Substitutions in a nanobody designed against HigA

The target was a bacterial HigA family addiction module antidote protein: MSRPPTHPGEYIEETLEELNMSARELSLVLGVPTNRITEIVRGRRGITADTALRIGRWLGTGPDVWMNLQKTWELRTAEQDHGADIERSVRPREVAEADSPVYGT

The starting nanobody, numbered sequentially along its chain: EVQLVESGGGVVQPGGSLRLSCVASRIGYILGKAAWYRQTPGNQRDWLATIFKSGSQLYADSVKGRFTVSRDNAKNTVYLQMNSLRPEDTALYYCRDTKRDYWGQGTLVTVSS

Computed backbone of the complex, before any changes:
Amino acid sequence: MSRPPTHPGEYIEETLEELNMSARELSLVLGVPTNRITEIVRGRRGITADTALRIGRWLGTGPDVWMNLQKTWELRTAEQDHGADIERSVRPREVAEADSPVYGT
Amino acid sequence: EVQLVESGGGVVQPGGSLRLSCVASRIGYILGKAAWYRQTPGNQRDWLATIFKSGSQLYADSVKGRFTVSRDNAKNTVYLQMNSLRPEDTALYYCRDTKRDYWGQGTLVTVSS
């Protein structure tokens, strides 16, 4: 039932495959070290704002989509890894309204 | 030389929907990764959505939740379903095949009351 969240590097990998480009070739195009690209593609490195600006310019998407993909991946991964523990250990702040539900104990 | 051909533009009232289509002009050219852009007078083209050959999709924040990109590989066609249209969506809409960087001539969408 739980599927791992999509890392932004999967979209970069699919782009490289379609263009028949290596990570090294992309790193030269973007002006970044090759290991930054290989680690992103492998899902071992996140996309920073600098990388998002470079990829966004190269692909014509702008940077925001790349930052949003990274944010979503981080949240979904944290929810899968820690979500139940967080729900057990952190309670919502109580809301003092007449029709508000009563949380927890 | 390959041209892309967009269709499905027109005039629609606010809140309405349109479905745009994109095909290649040359029989036998298989669309690769495709993207939709739009342009208003005096402005650069804005990226809206990308669809990969795999069916994976990316969206600009401005259209996420309202627009859906899709493809039918058997028909070699890419679509843009536009819902909840607003006057600011009025633009010339372009399809782009990013593999070979082919573009279309655009299809005009006008949203007005």

All structures and binding outcomes here were estimated by computation, and none was measured.

The first mutant was S56I/Y59N, in CDR2, where Ser56 had rested against the target's Tyr11 and Tyr59 had grazed its Val65. It was predicted to bind far worse. No reliable pose emerged, leaving the cause unclear, and the starting design remained the template.

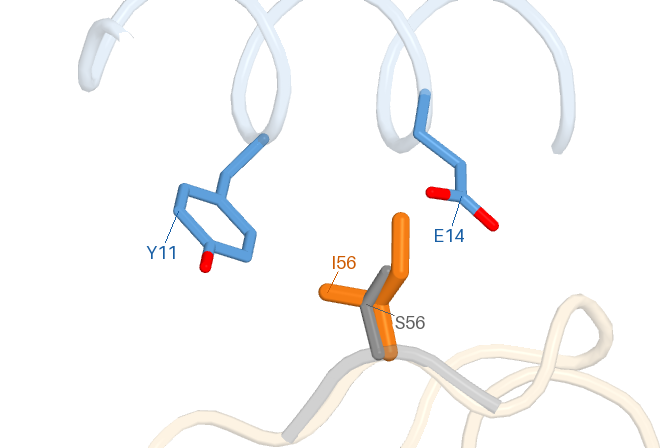
S56I laid onto the earlier pose near target Tyr11 and Glu14, with the old side chain gray, the new one orange and target residues blue. Only one of the repeated predictions is pictured each time, with dashes for its possible hydrogen bonds; some don't hold up in repeat predictions, and the text doesn't count them.

K53R/T98I changed two peripheral residues: Lys53 in CDR2 had brushed the target's Glu14 and Glu18, and Thr98 in CDR3 its Leu19. Predicted affinity increased greatly, and this mutant became the template. Both new side chains stayed just as peripheral, although the nanobody's framework Tyr37 gained a hydrogen bond to the backbone of target Leu59. The contacts did little to explain so large a gain.

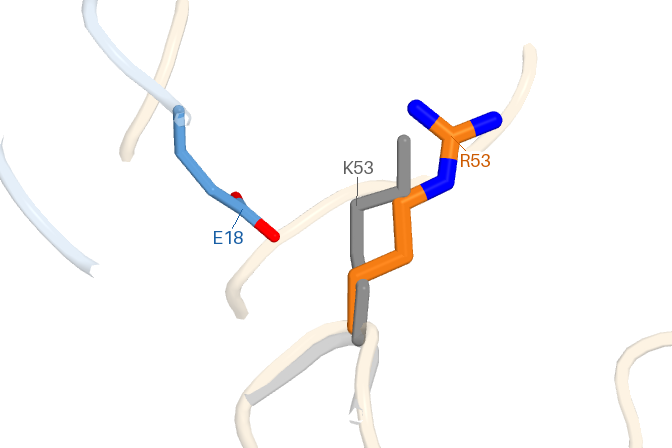
K53R beside target Glu18.

S56R replaced a serine that now only skimmed the target's Tyr11 and Glu14. The substitution was computed to be favorable and was carried forward. Arg56 lay against target Glu10 and Tyr11, formed salt bridges with Glu10 and Glu14, and hydrogen bonded to the Glu10 backbone. The nanobody's Arg53 also paired with target Glu18. A long, positively charged side chain probably suited this acidic helix face.

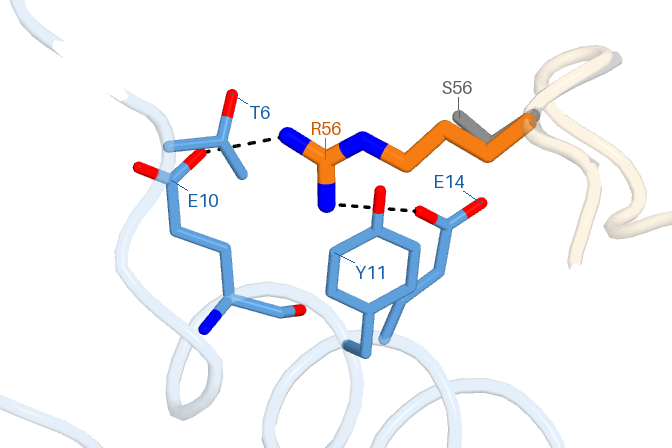
S56R with target Thr6, Glu10, Tyr11 and Glu14.

R56K/L58S exchanged that arginine along with Leu58, a CDR2 residue nestled among the target's Tyr11, Val65, Trp66 and Leu69. The mutant was predicted to bind much worse and was dropped. It could not be placed with confidence. Since lysine kept the positive charge, the likelier culprit was a small polar serine facing a hydrophobic patch.

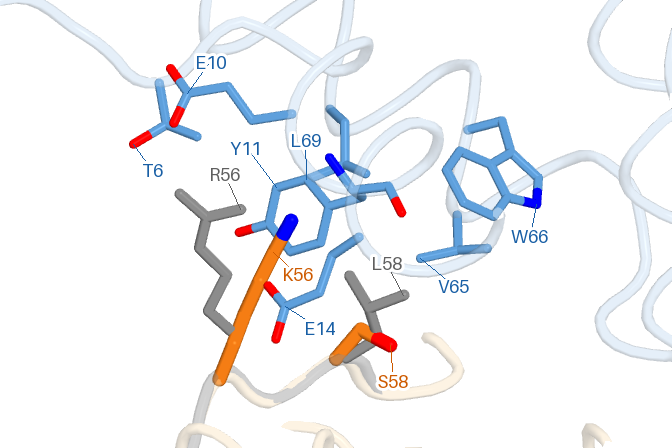
R56K/L58S laid onto the earlier pose, with target Glu10, Tyr11, Glu14, Val65, Trp66 and Leu69.

In S54M/K99M, the outgoing Ser54 of CDR2 had hydrogen bonded to target Glu14, while Lys99 of CDR3 had lightly touched target Glu18 and Leu19. Predicted affinity decreased sharply, so the template stayed. Both methionines made only glancing contact, and Arg53 traded its salt bridge with target Glu18 for a backbone hydrogen bond. Losing the serine's hydrogen bonding and a positive charge near the glutamates may each have hurt.

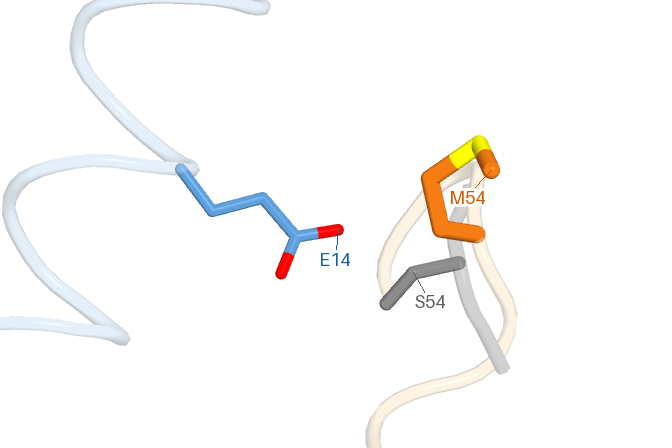
S54M next to target Glu14.

R53K/R56S restored the original residues in place of Arg53, paired with target Glu18, and Arg56, paired with target Glu10 and Glu14. This was computed to be unfavorable, and both arginines were retained. Lys53 leaned on Glu18 without a salt bridge, and Ser56 hardly reached the target. The lost charge pairing was the likely cause, consistent with the earlier gain from S56R alone.

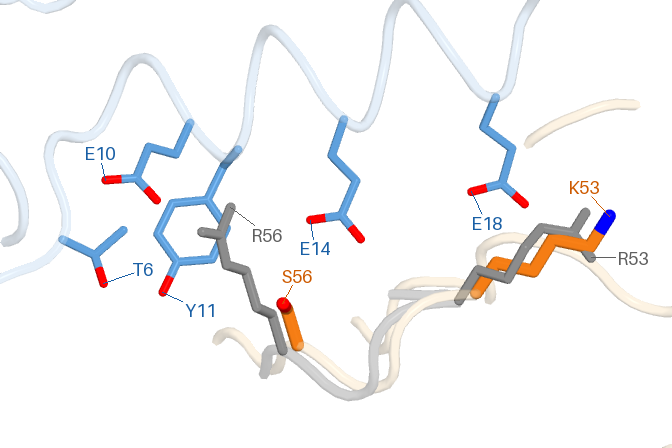
R53K/R56S with target Glu10, Tyr11, Glu14 and Glu18.

F52D/L58Y altered Phe52 in CDR2, which had lain against target Tyr11 and Glu14, and Leu58 in the hydrophobic patch. Predicted affinity decreased steeply, and the mutant was discarded. There was no trustworthy pose to inspect, but aspartate would have removed an aromatic ring and put a negative charge near Glu14, a plausible source of repulsion.

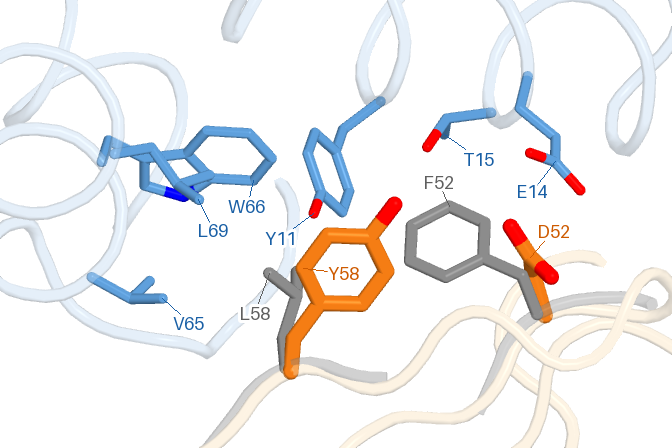
F52D/L58Y laid onto the earlier pose, with target Tyr11, Glu14, Val65, Trp66 and Leu69.

G32Y/S54W put aromatic rings in place of Gly32, a CDR1 residue at the fringe of target Glu18, and Ser54, the hydrogen bond partner of target Glu14. The pair was computed to be strongly unfavorable, leaving the template unchanged. No dependable pose was found. Either ring may have been too bulky for a site that had held so small a residue.

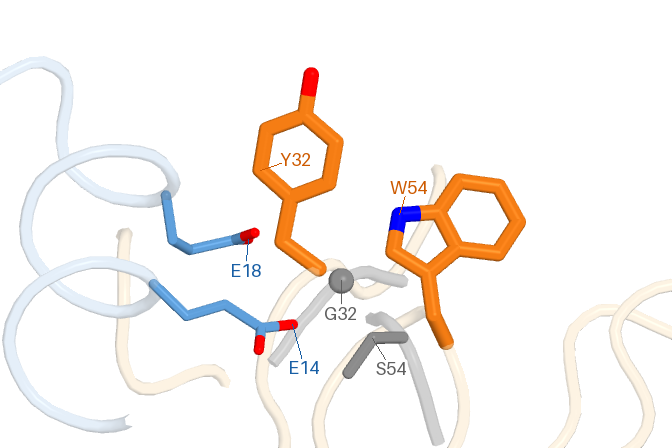
G32Y/S54W laid onto the earlier pose near target Glu14 and Glu18.

Next came K33L/F52Y. Lys33 in CDR1 had hydrogen bonded to target Thr15 and met Glu18 through packing and a backbone hydrogen bond, while Phe52 had covered target Tyr11 and Glu14. The mutant was predicted to bind better and took over as the template. Leu33 preserved the Glu18 contacts. Tyr52 kept the ring's packing, extended it to Thr15, and hydrogen bonded to both Thr15 and the Tyr11 backbone. Arg53 again swapped its Glu18 salt bridge for a backbone hydrogen bond. The tyrosine hydroxyl seemed to inherit the lysine's role at Thr15, though neither substitution was tested alone.

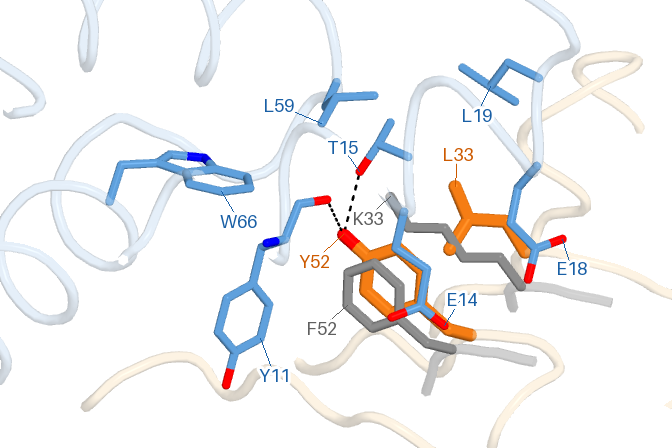
K33L/F52Y with target Tyr11, Glu14, Thr15 and Glu18.

L33V/L58V shortened the leucine against target Glu18 and the one in the hydrophobic patch. It was predicted to bind far worse, so both leucines stayed. Val33 held the same contacts, but Val58 no longer reached target Trp66. The nanobody's Tyr52 also lost its hydrogen bonds, and its Asp97 came close to the like-charged target Glu18. An underfilled patch may have shifted the whole interface.

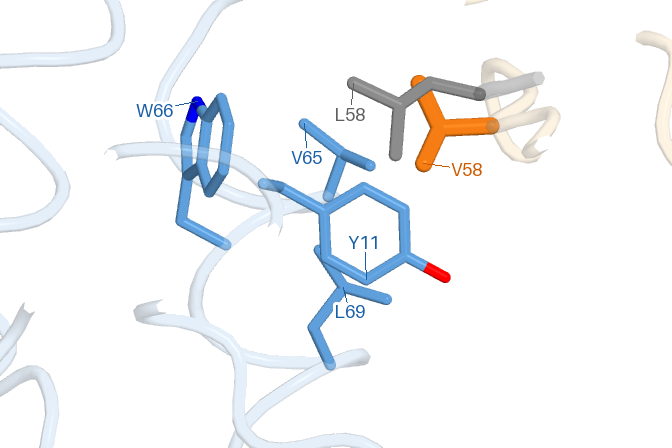
L58V facing target Tyr11, Val65, Trp66 and Leu69.

S54N changed only the serine that hydrogen bonded to target Glu14. Predicted affinity was essentially unchanged, and the template kept Ser54. Asparagine made the same bond, suggesting that a compact polar side chain was enough here, whereas methionine and tryptophan had appeared only in much poorer mutants.

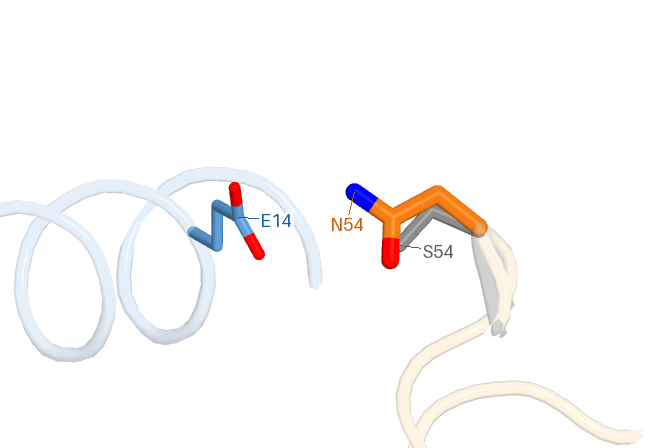
S54N beside target Glu14.

L33S/Y52F replaced Leu33, which lay against target Glu18, and Tyr52, which hydrogen bonded to target Tyr11 and Thr15. The combination was computed to be unfavorable and was not kept. Ser33 exchanged packing for an extra hydrogen bond to Glu18, while Phe52 lost the tyrosine's hydrogen bonds and all contact with Thr15. The missing hydroxyl was a likely contributor, though the smaller residue at 33 could also have mattered.

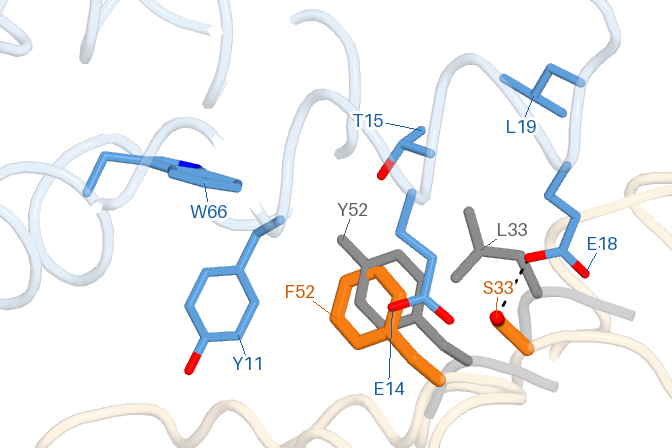
L33S/Y52F with target Tyr11, Glu14, Thr15 and Glu18.

R53A/R56K revisited the CDR2 arginines. Arg53 now had just a backbone hydrogen bond to target Glu18, and Arg56 bridged target Glu10 and Glu14 while resting on Tyr11. The mutant was predicted to bind about as well as the template, which stayed in place. Ala53 retained the backbone bond, and Lys56 kept the Glu14 salt bridge and Tyr11 contact but lost Glu10. Apparently the side chain at 53 was dispensable in this background and lysine sufficed at 56, which pointed further toward L58S as the problem in R56K/L58S.

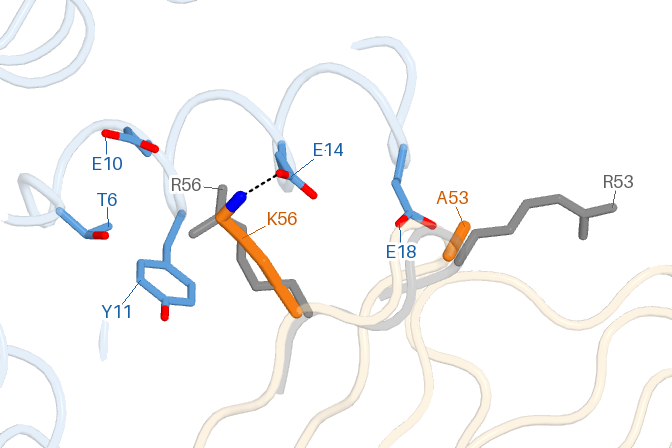
R53A/R56K with target Glu10, Tyr11, Glu14 and Glu18.

L33N/Y52F returned to the leucine beside target Glu18 and the tyrosine bonded to target Tyr11 and Thr15. Predicted affinity decreased, and the mutant was set aside. Asn33 both packed against Glu18 and hydrogen bonded to it, yet Phe52 again lacked the tyrosine's bonds. With packing at 33 preserved this time, the hydroxyl at 52 looked more clearly important, though a preference for leucine could not be excluded.

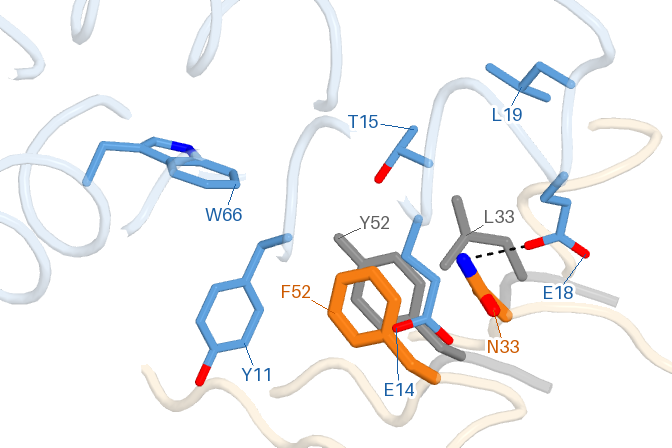
L33N/Y52F with target Tyr11, Glu14, Thr15 and Glu18.

L58Y, on its own, enlarged the residue seated among target Tyr11, Val65, Trp66 and Leu69. It was computed to be roughly neutral, and Leu58 was retained. Tyr58 gave up Leu69 but touched the rest of the patch, including the Trp66 that valine had missed. The site seemed to need enough nonpolar bulk more than leucine specifically. This also made aspartate the main suspect in F52D/L58Y, although that template had differed.

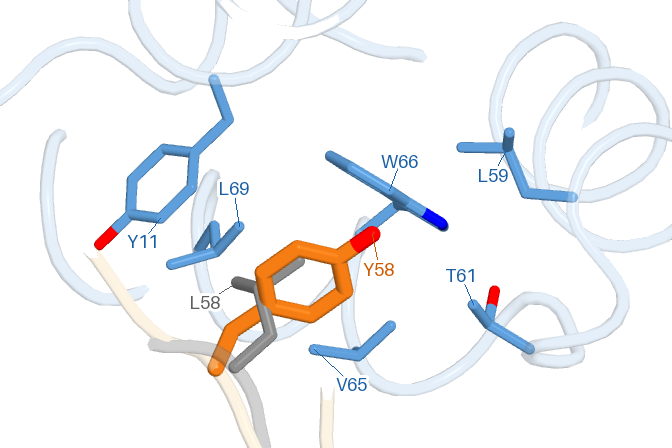
L58Y with target Tyr11, Val65, Trp66 and Leu69.

Y52H put a smaller ring in place of the tyrosine that spanned target Tyr11, Glu14 and Thr15. This mutant was predicted to bind worse, and the template stood. His52 still hydrogen bonded to Thr15 and lay against Glu14 and Glu18, but it lost both the packing and the hydrogen bond with Tyr11. Reaching Thr15 alone was apparently not enough.

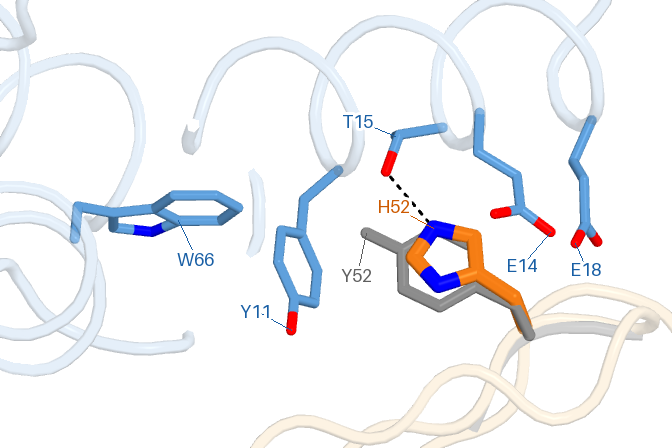
Y52H with target Tyr11, Glu14, Thr15 and Glu18.

The best design overall carried K33L/F52Y/K53R/S56R/T98I and was predicted to bind far better than the starting nanobody, with a confidently modelled interface: EVQLVESGGGVVQPGGSLRLSCVASRIGYILGLAAWYRQTPGNQRDWLATIYRSGRQLYADSVKGRFTVSRDNAKNTVYLQMNSLRPEDTALYYCRDIKRDYWGQGTLVTVSS

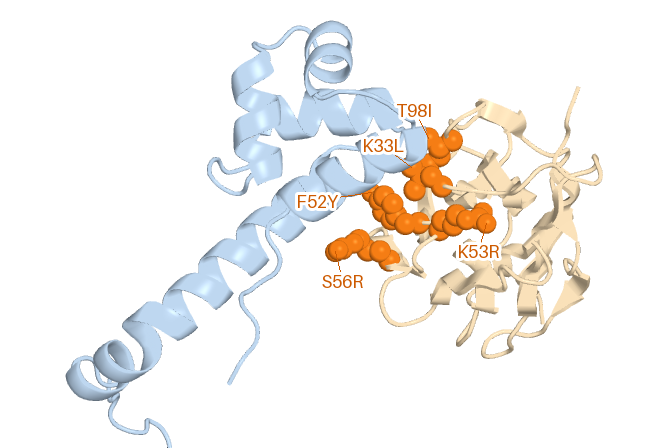
The final complex, with the target pale blue, the nanobody pale orange and side chains that differ from the start shown as orange spheres.

The predictions favored a binder that covered both the target's acidic helix, from Glu10 to Glu18, and the neighboring hydrophobic patch, chiefly through CDR2. At nanobody position 52 they favored tyrosine, whose ring and hydroxyl together engaged target Tyr11 and Thr15. Position 54 suited a compact hydrogen bonder to target Glu14, serine or asparagine, and position 56 a long positive side chain, arginine or probably lysine. Position 58 called for leucine or tyrosine, large enough to reach target Trp66.

Leucine at 33 served well against target Glu18, while position 53 appeared tolerant. Ile98 arrived with the largest predicted gain, but its own role remained unexplained. The nanobody's Tyr37, Trp47 and Arg96 met the target around Leu59 to Thr61 and were never varied.

The predictions argued against small residues at 58, histidine or a negative charge at 52, bulky hydrophobic residues at 54, and giving up the positive charge at 56. Several of those warnings rested on double mutants, so the blame for any single substitution remained an inference.